The target is an SRPBCC domain-containing protein.

Target sequence: MEKMHFSIVIDAPKEKVWKTMLDEDTYRLWTDVFMPGSHYVGEWSEGSKILFLAPDESGKMSGMISRIKENRKYEYVSIEHRGEVEDGKEKEMEWAGALENYTFHEKDDKTEVLVDMDANEEFKEML

Starting binder sequence: EEEEEEEEEEEEEEEEAKKIREFLSNPKLFAEAFDKLLKVLQKYFKKNGIEDFESLAKLLSIRFRFRLYLYYQILIIRIKKLKK

Predicted starting complex, target first:
Amino acid sequence: MEKMHFSIVIDAPKEKVWKTMLDEDTYRLWTDVFMPGSHYVGEWSEGSKILFLAPDESGKMSGMISRIKENRKYEYVSIEHRGEVEDGKEKEMEWAGALENYTFHEKDDKTEVLVDMDANEEFKEML
Amino acid sequence: EEEEEEEEEEEEEEEEAKKIREFLSNPKLFAEAFDKLLKVLQKYFKKNGIEDFESLAKLLSIRFRFRLYLYYQILIIRIKKLKK
Repeated sequence: MEKMHFSIVIDAPKEKVWKTMLDEDTYRLWTDVFMPGSHYVGEWSEGSKILFLAPDESGKMSGMISRIKENRKYEYVSIEHRGEVEDGKEKEMEWAGALENYTFHEKDDKTEVLVDMDANEEFKEML
Repeated sequence: EEEEEEEEEEEEEEEEAKKIREFLSNPKLFAEAFDKLLKVLQKYFKKNGIEDFESLAKLLSIRFRFRLYLYYQILIIRIKKLKK
């Protein structure tokens, strides 16, 4: 795996950008576009376990198990991906420890979001 | 034979992986999802201090594509185990 780095400048305060991305109600709204019924169970506090879930065709809950490695509210969040959950059964995957990190920096009344993630060549080519 | 039974399970996992790869690699399918995302953001976040929906959608899309990519890797690992 290699590290990927992105920078996105958003014309909004960092608090609003953060809440839109992470709050439960907003998370449900934007993720539903991609996977109907998407939500999470857990907390964003540092050290917490969090499950990103959606129902499959049969209605079984499946998704990702992750851990919040670091959380500095409105400034930085590090999500450590651990594996999958399928119908309540958790399984650690070979990519356990893969990081998805977001830095929120306010500058000139805008927010620069730095995205740092562990990815491979194939994922880099998709972006 | 037992090999045929395992081959059938392998084909099921391969078919799901192909569907996810198609979505990730097909710019038309992704563009449709992105446009839908923009409409949801405009509907629920208009005038709430975020009006730059395109940049916000770009950020959220990166997160979703990474999540879907990790799930694709789950399927590939499962397929390798079935071939043992």

All structures and binding effects described here are computed, and only experiments could confirm them.

The first variant changes the binder's third helix, with F to L at position 66 and I to P at position 77. F66 rests against target E100, M117, D118 and F123, and I77 against target M93 and E94. By the model, binding is about as likely as before, so the starting design remains the parent sequence. Leucine keeps most of the ring's partners, while proline only grazes M93, suggesting some tolerance at both sites.

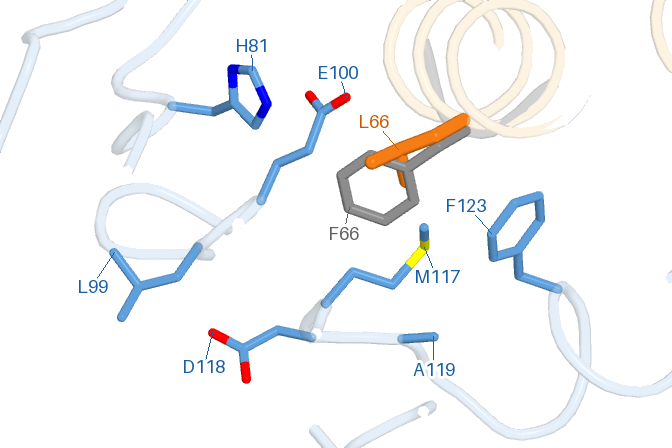
F to L at position 66 near target E100, M117 and F123, with the old side chain gray, the new one orange and target residues blue. The close-ups each come from a single predicted structure, whose polar contacts are dashed; only those that persist from model to model count as bonds in the text.

The next variant pairs L to D at position 37 with D to T at position 52. L37, in the second helix, lies on target W30, V33 and F34, while D52, in a loop, hydrogen-bonds to the backbone of target D11. This binder is far less likely to bind, by the model, and has no reliable placement. Burying a carboxylate in a hydrophobic patch is a plausible cause, though the loop change may contribute.

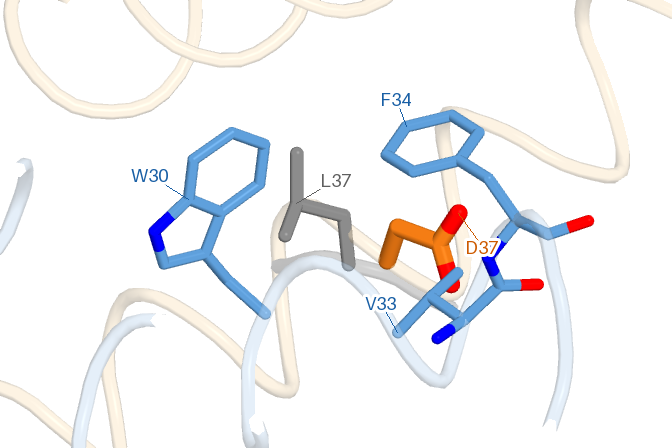
L to D at position 37, beside target W30, V33 and F34.

I to V at position 50 comes with R to K at position 67. The loop isoleucine touches target A12 and K16, and the arginine hydrogen-bonds to target Y27 and leans on F52. The predicted likelihood of binding hardly moves, and the parent sequence stays. Valine retains the isoleucine's partners and adds target V17, while lysine settles against target M64. The bond to Y27 therefore seems dispensable.

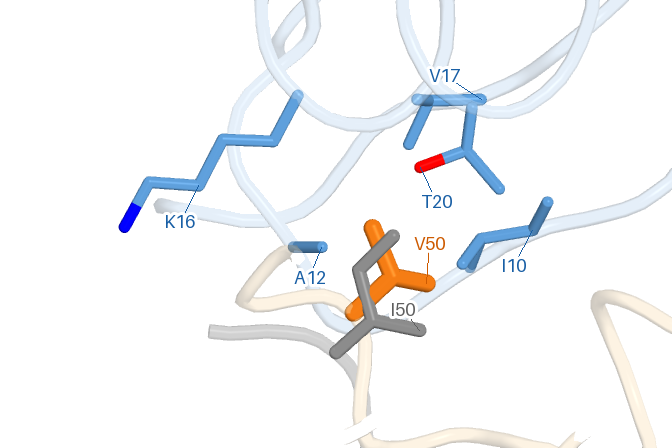
I to V at position 50, near target A12, K16 and V17.

Another variant makes F to H at position 64 and Y to R at position 69. Binder F64 meets target F34 and M35, while Y69 hydrogen-bonds to target N120 and rests on F123. The model finds binding much less likely and cannot position the binder with confidence. Both changes put more polar groups against nonpolar surfaces, and either could be responsible.

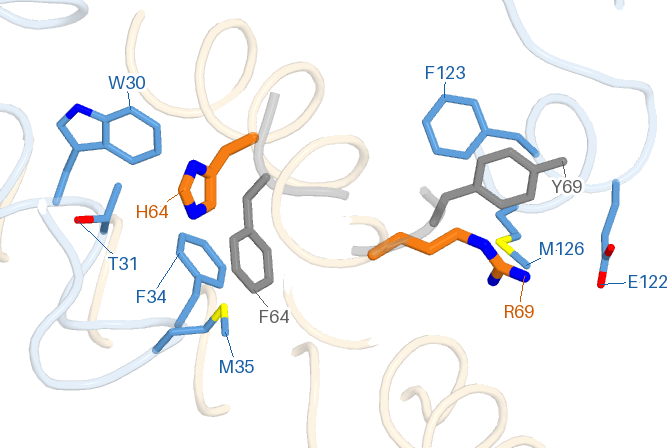
F to H at position 64 and Y to R at position 69, with target F34, M35, E122 and F123.

I to L at position 62, where isoleucine touches the target's strand residues F6 and I8, is combined with F to M at position 64, over target F34 and M35. The variant is more likely to bind, by the model, and becomes the parent sequence. L62 trades I8 for target V115 and M117, and the methionine adds target W30 and T31. Nearby, binder S61 and L68 gain contact with F34 and M35, respectively. The changes probably improve the fit by reshaping side chains while keeping them hydrophobic, but their effects cannot be separated.

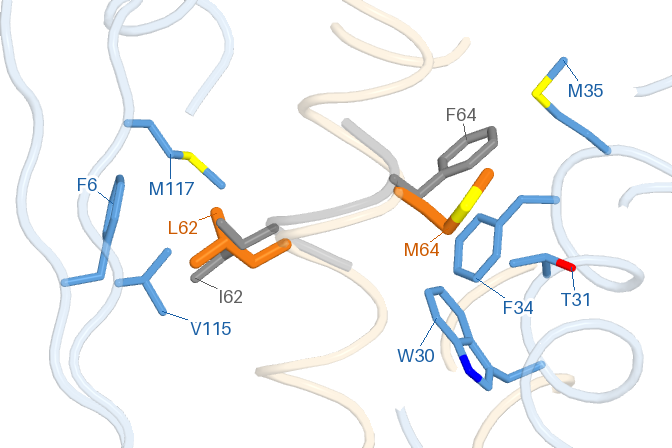
I to L at position 62 and F to M at position 64, among target F6, W30, F34, M35, V115 and M117.

Next come N to R at position 48 and L to R at position 59. The loop residue N48 forms a backbone hydrogen bond with target K16, and L59 sits among target I8, I10, M21, Y102 and V113. Predicted binding becomes far less likely, with no dependable arrangement of the chains. The likelier culprit is R59, which brings a long, charged side chain to a hydrophobic pocket.

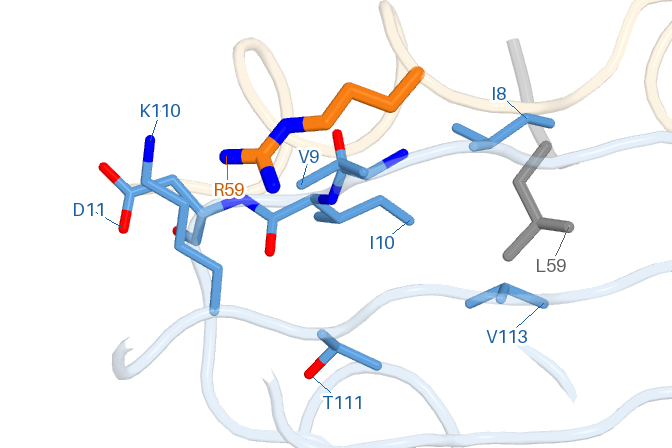
L to R at position 59, with target I8, I10 and V113.

K to R at position 58 accompanies I to P at position 74. The lysine just brushes target I8, and the isoleucine contacts target E84 and W95. By the model, the chance of binding falls. Arginine remains peripheral, while proline touches M93 and W95 but leaves E84. Lacking a backbone amide hydrogen, proline may disturb the third helix.

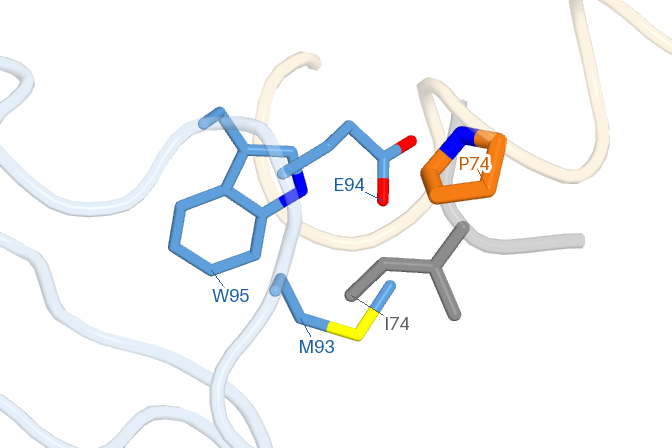
I to P at position 74, near target M93, E94 and W95.

The following variant carries S to V at position 55 and F to I at position 66. S55 hydrogen-bonds to the backbone of target V9 and touches I10, while F66 spans target H81, E100, M117, D118 and F123. The model rates binding as far less likely. The binder docks differently, with V55 against target I10, V17 and T20, and I66 against F6, V115 and M117. Since leucine was tolerated at position 66, the lost serine hydroxyl or the β-branching of the new residues may matter more than the missing ring.

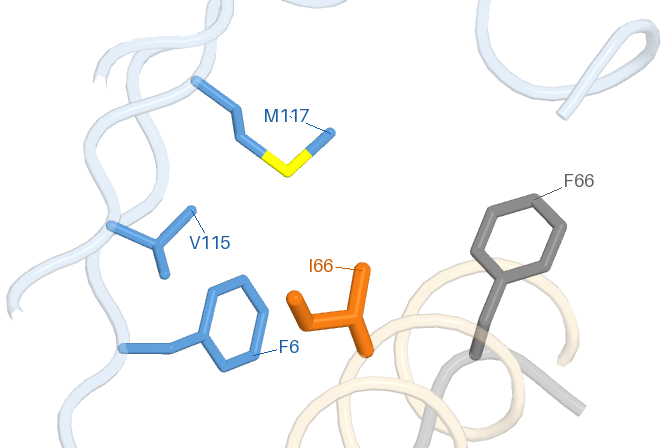
F to I at position 66, with target F6, V115 and M117.

Y to R at position 44 is tested with R to I at position 67. The tyrosine, in the second helix, covers target T26 and L29, and the arginine contacts target Y27 and F52. This pair leaves the binder less likely to bind, by the model. R44 gains a salt bridge to target D32 and a hydrogen bond to the L29 backbone, but I67 scarcely reaches target M64. The new polar contacts may not repay the loss of the tyrosine ring or of reach at position 67.

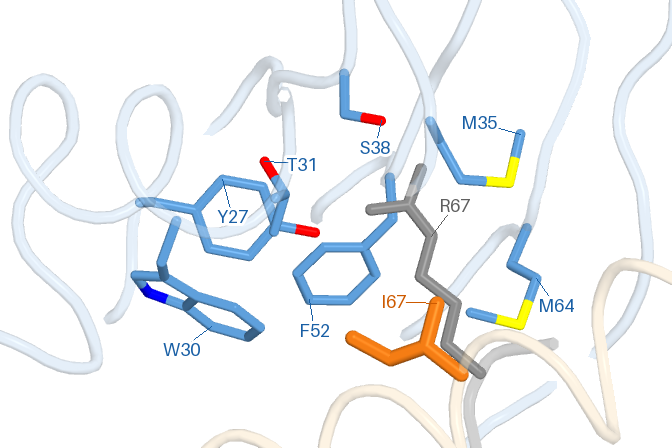
R to I at position 67, near target Y27, F52 and M64.

F to L at position 23, where the first helix touches target F34, is joined by L to E at position 59, in the pocket around target I8, I10 and M21. The modelled likelihood of binding drops sharply, and no credible complex emerges. Together with the arginine variant, this suggests that the pocket rejects either charge, although neither change is tested alone.

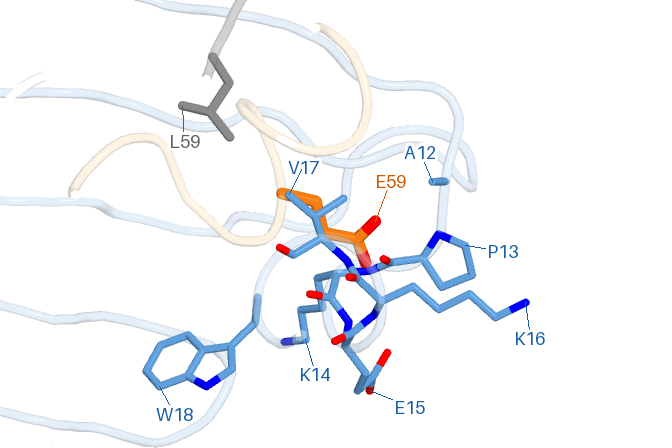
L to E at position 59, with target A12, K16 and V17.

A further variant has F to L at position 45 and R to Y at position 78. F45 lies against target T20, and R78 forms salt bridges with target E84 and E86. Binding is much less likely, by the model. Leucine makes only marginal contact with T20, and tyrosine finds no stable partner. A neutral ring cannot replace the charge pairing, and reduced packing at position 45 may add to the cost.

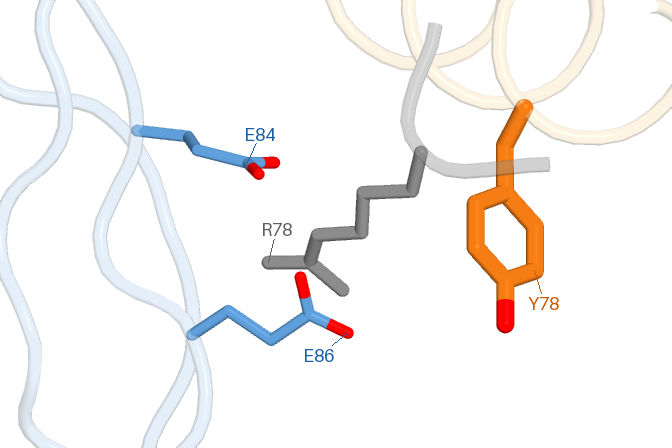
R to Y at position 78, beside target E84 and E86.

F to L at position 45, again at target T20, is now paired with Y to P at position 69, where tyrosine hydrogen-bonds to target N120 and touches F123. The model judges this variant far less likely to bind and leaves its placement uncertain. Proline removes the ring and hydroxyl and could kink the helix, but the leucine may share the blame.

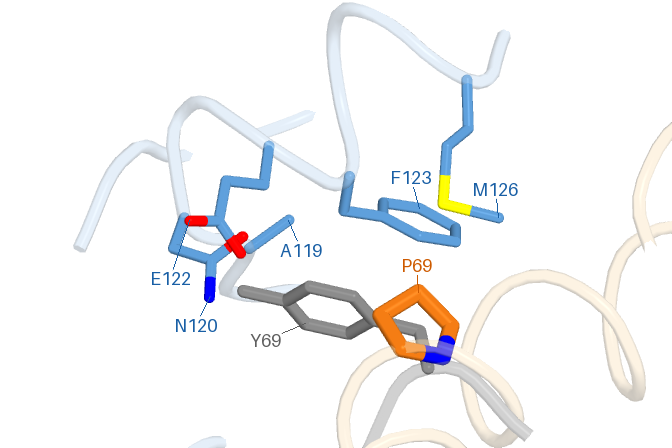
Y to P at position 69, near target N120, E122 and F123.

L to F at position 59 and L to Y at position 60 alter the pocket leucine and its neighbor, which contacts target M21 and W30. The result is less likely to bind, by the model. F59 keeps the pocket contacts and adds target V115, while Y60 leaves M21 and hydrogen-bonds to target T20. Binder L56 and S61 lose contacts, so the larger rings may crowd the interface.

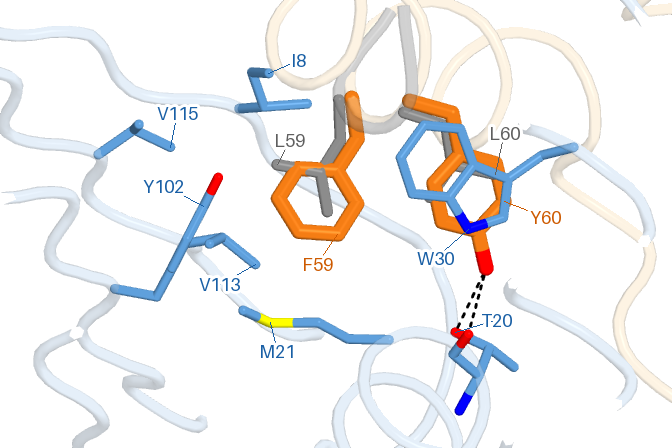
L to F at position 59 and L to Y at position 60, among target I8, T20, M21, W30 and Y102.

L to M at position 37, on target W30, V33 and F34, comes with R to A at position 65, where arginine hydrogen-bonds to the target's M126 backbone and touches L127. By the model, binding becomes less likely. Methionine preserves the leucine's partners, whereas alanine only skims target F123. The loss of the arginine's contacts is thus the more apparent explanation.

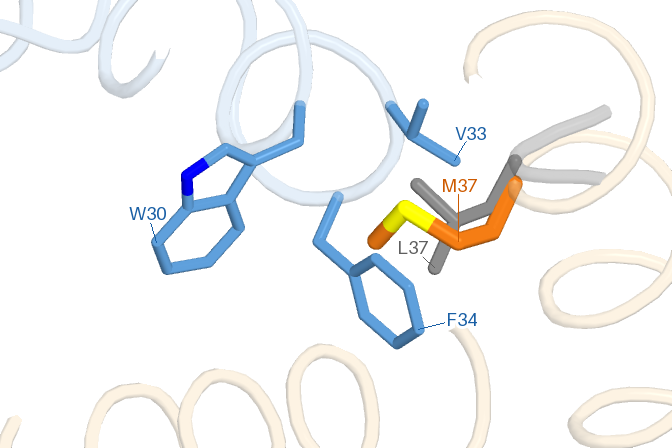
L to M at position 37, with target W30, V33 and F34.

L to I at position 37, on the same patch, is paired with V to I at position 40, which touches target L29 and V33. The model again makes binding less likely than for the parent sequence. I37 loses W30 and I40 loses V33, suggesting that shape matters along this helix even when hydrophobicity is preserved.

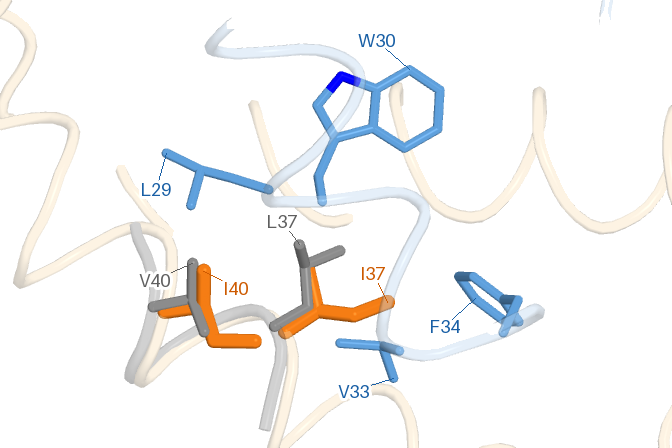
L to I at position 37 and V to I at position 40, against target L29, W30, V33 and F34.

R to Y at position 21 is made together with R to M at position 67. R21, in the first helix, forms a salt bridge with target E122 and touches M126, while R67 contacts target Y27 and F52. This variant is more likely to bind, by the model, and takes over as the parent sequence. Tyrosine stays on M126, methionine lies against target F52 and M64, and binder Y69 gains a hydrogen bond to E122. Methionine may supply the reach that isoleucine lacks without the charge of arginine or lysine, though the tyrosine could also account for the gain.

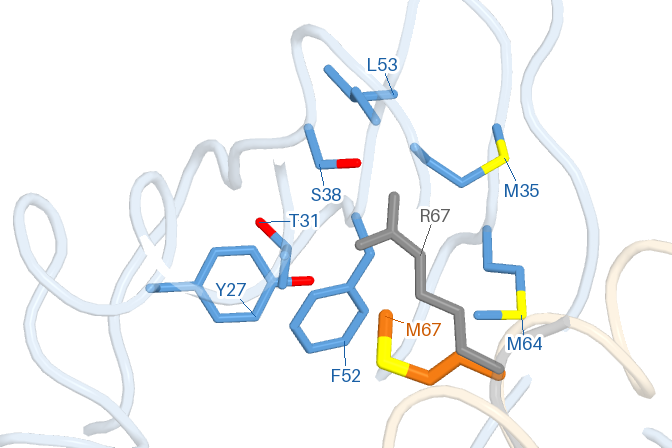
R to M at position 67, near target Y27, F52 and M64.

I to S at position 77, beside target M93, is combined with K to R at position 81, where lysine sits near the like-charged target K91. The modelled likelihood of binding rises, and both changes are kept. Serine still touches M93. R81 remains near K91 but forms a salt bridge with target E84, against which binder R78 now also rests. The added charge pairing is a plausible reason, although the serine's contribution is unknown.

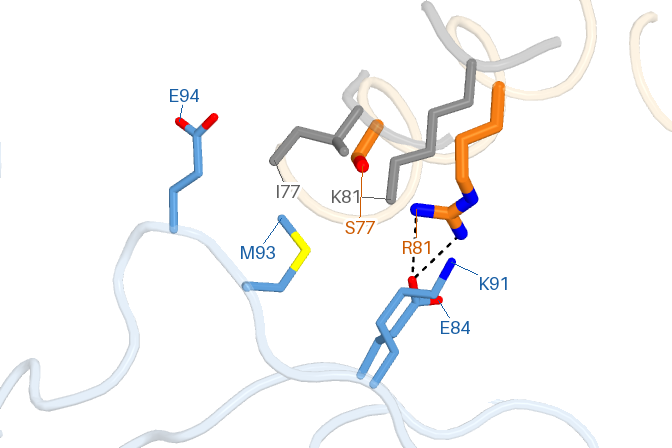
I to S at position 77 and K to R at position 81, with target E84, K91 and M93.

This last parent sequence is the best overall, with Y21, L62, M64, M67, S77 and R81 as its changes. By the model, it is far more likely to bind than the starting design, and its interface is confidently predicted.

Final binder sequence: EEEEEEEEEEEEEEEEAKKIYEFLSNPKLFAEAFDKLLKVLQKYFKKNGIEDFESLAKLLSLRMRFMLYLYYQILISRIKRLKK

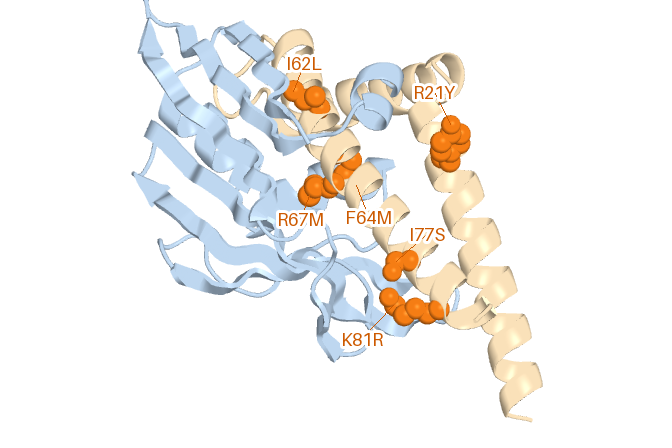
The final complex, with the target pale blue, the binder pale orange and the side chains that differ from the start as orange spheres.

Although every change was tested in a pair, the predictions favor a recognizable pattern: a well-fitted hydrophobic core along the binder's third helix, supported by the second. Binder L59 fills the pocket at target I8, I10 and M21, with L60 beside it, and L62 meets target F6, V115 and M117. Binder L37 and M64 cover target W30 and F34, flanked by V40 and F45, while position 67 appears to suit a long, uncharged side chain. Around this core, the predictions favor S55 at the target's V9 backbone, R65 and Y69 near target M126 and N120, and arginines at positions 78 and 81 facing the acidic patch of target E84 and E86. They argue against charges at positions 37 and 59, paired aromatic rings at 59 and 60, isoleucines at 37 and 40, and prolines at 69 or 74.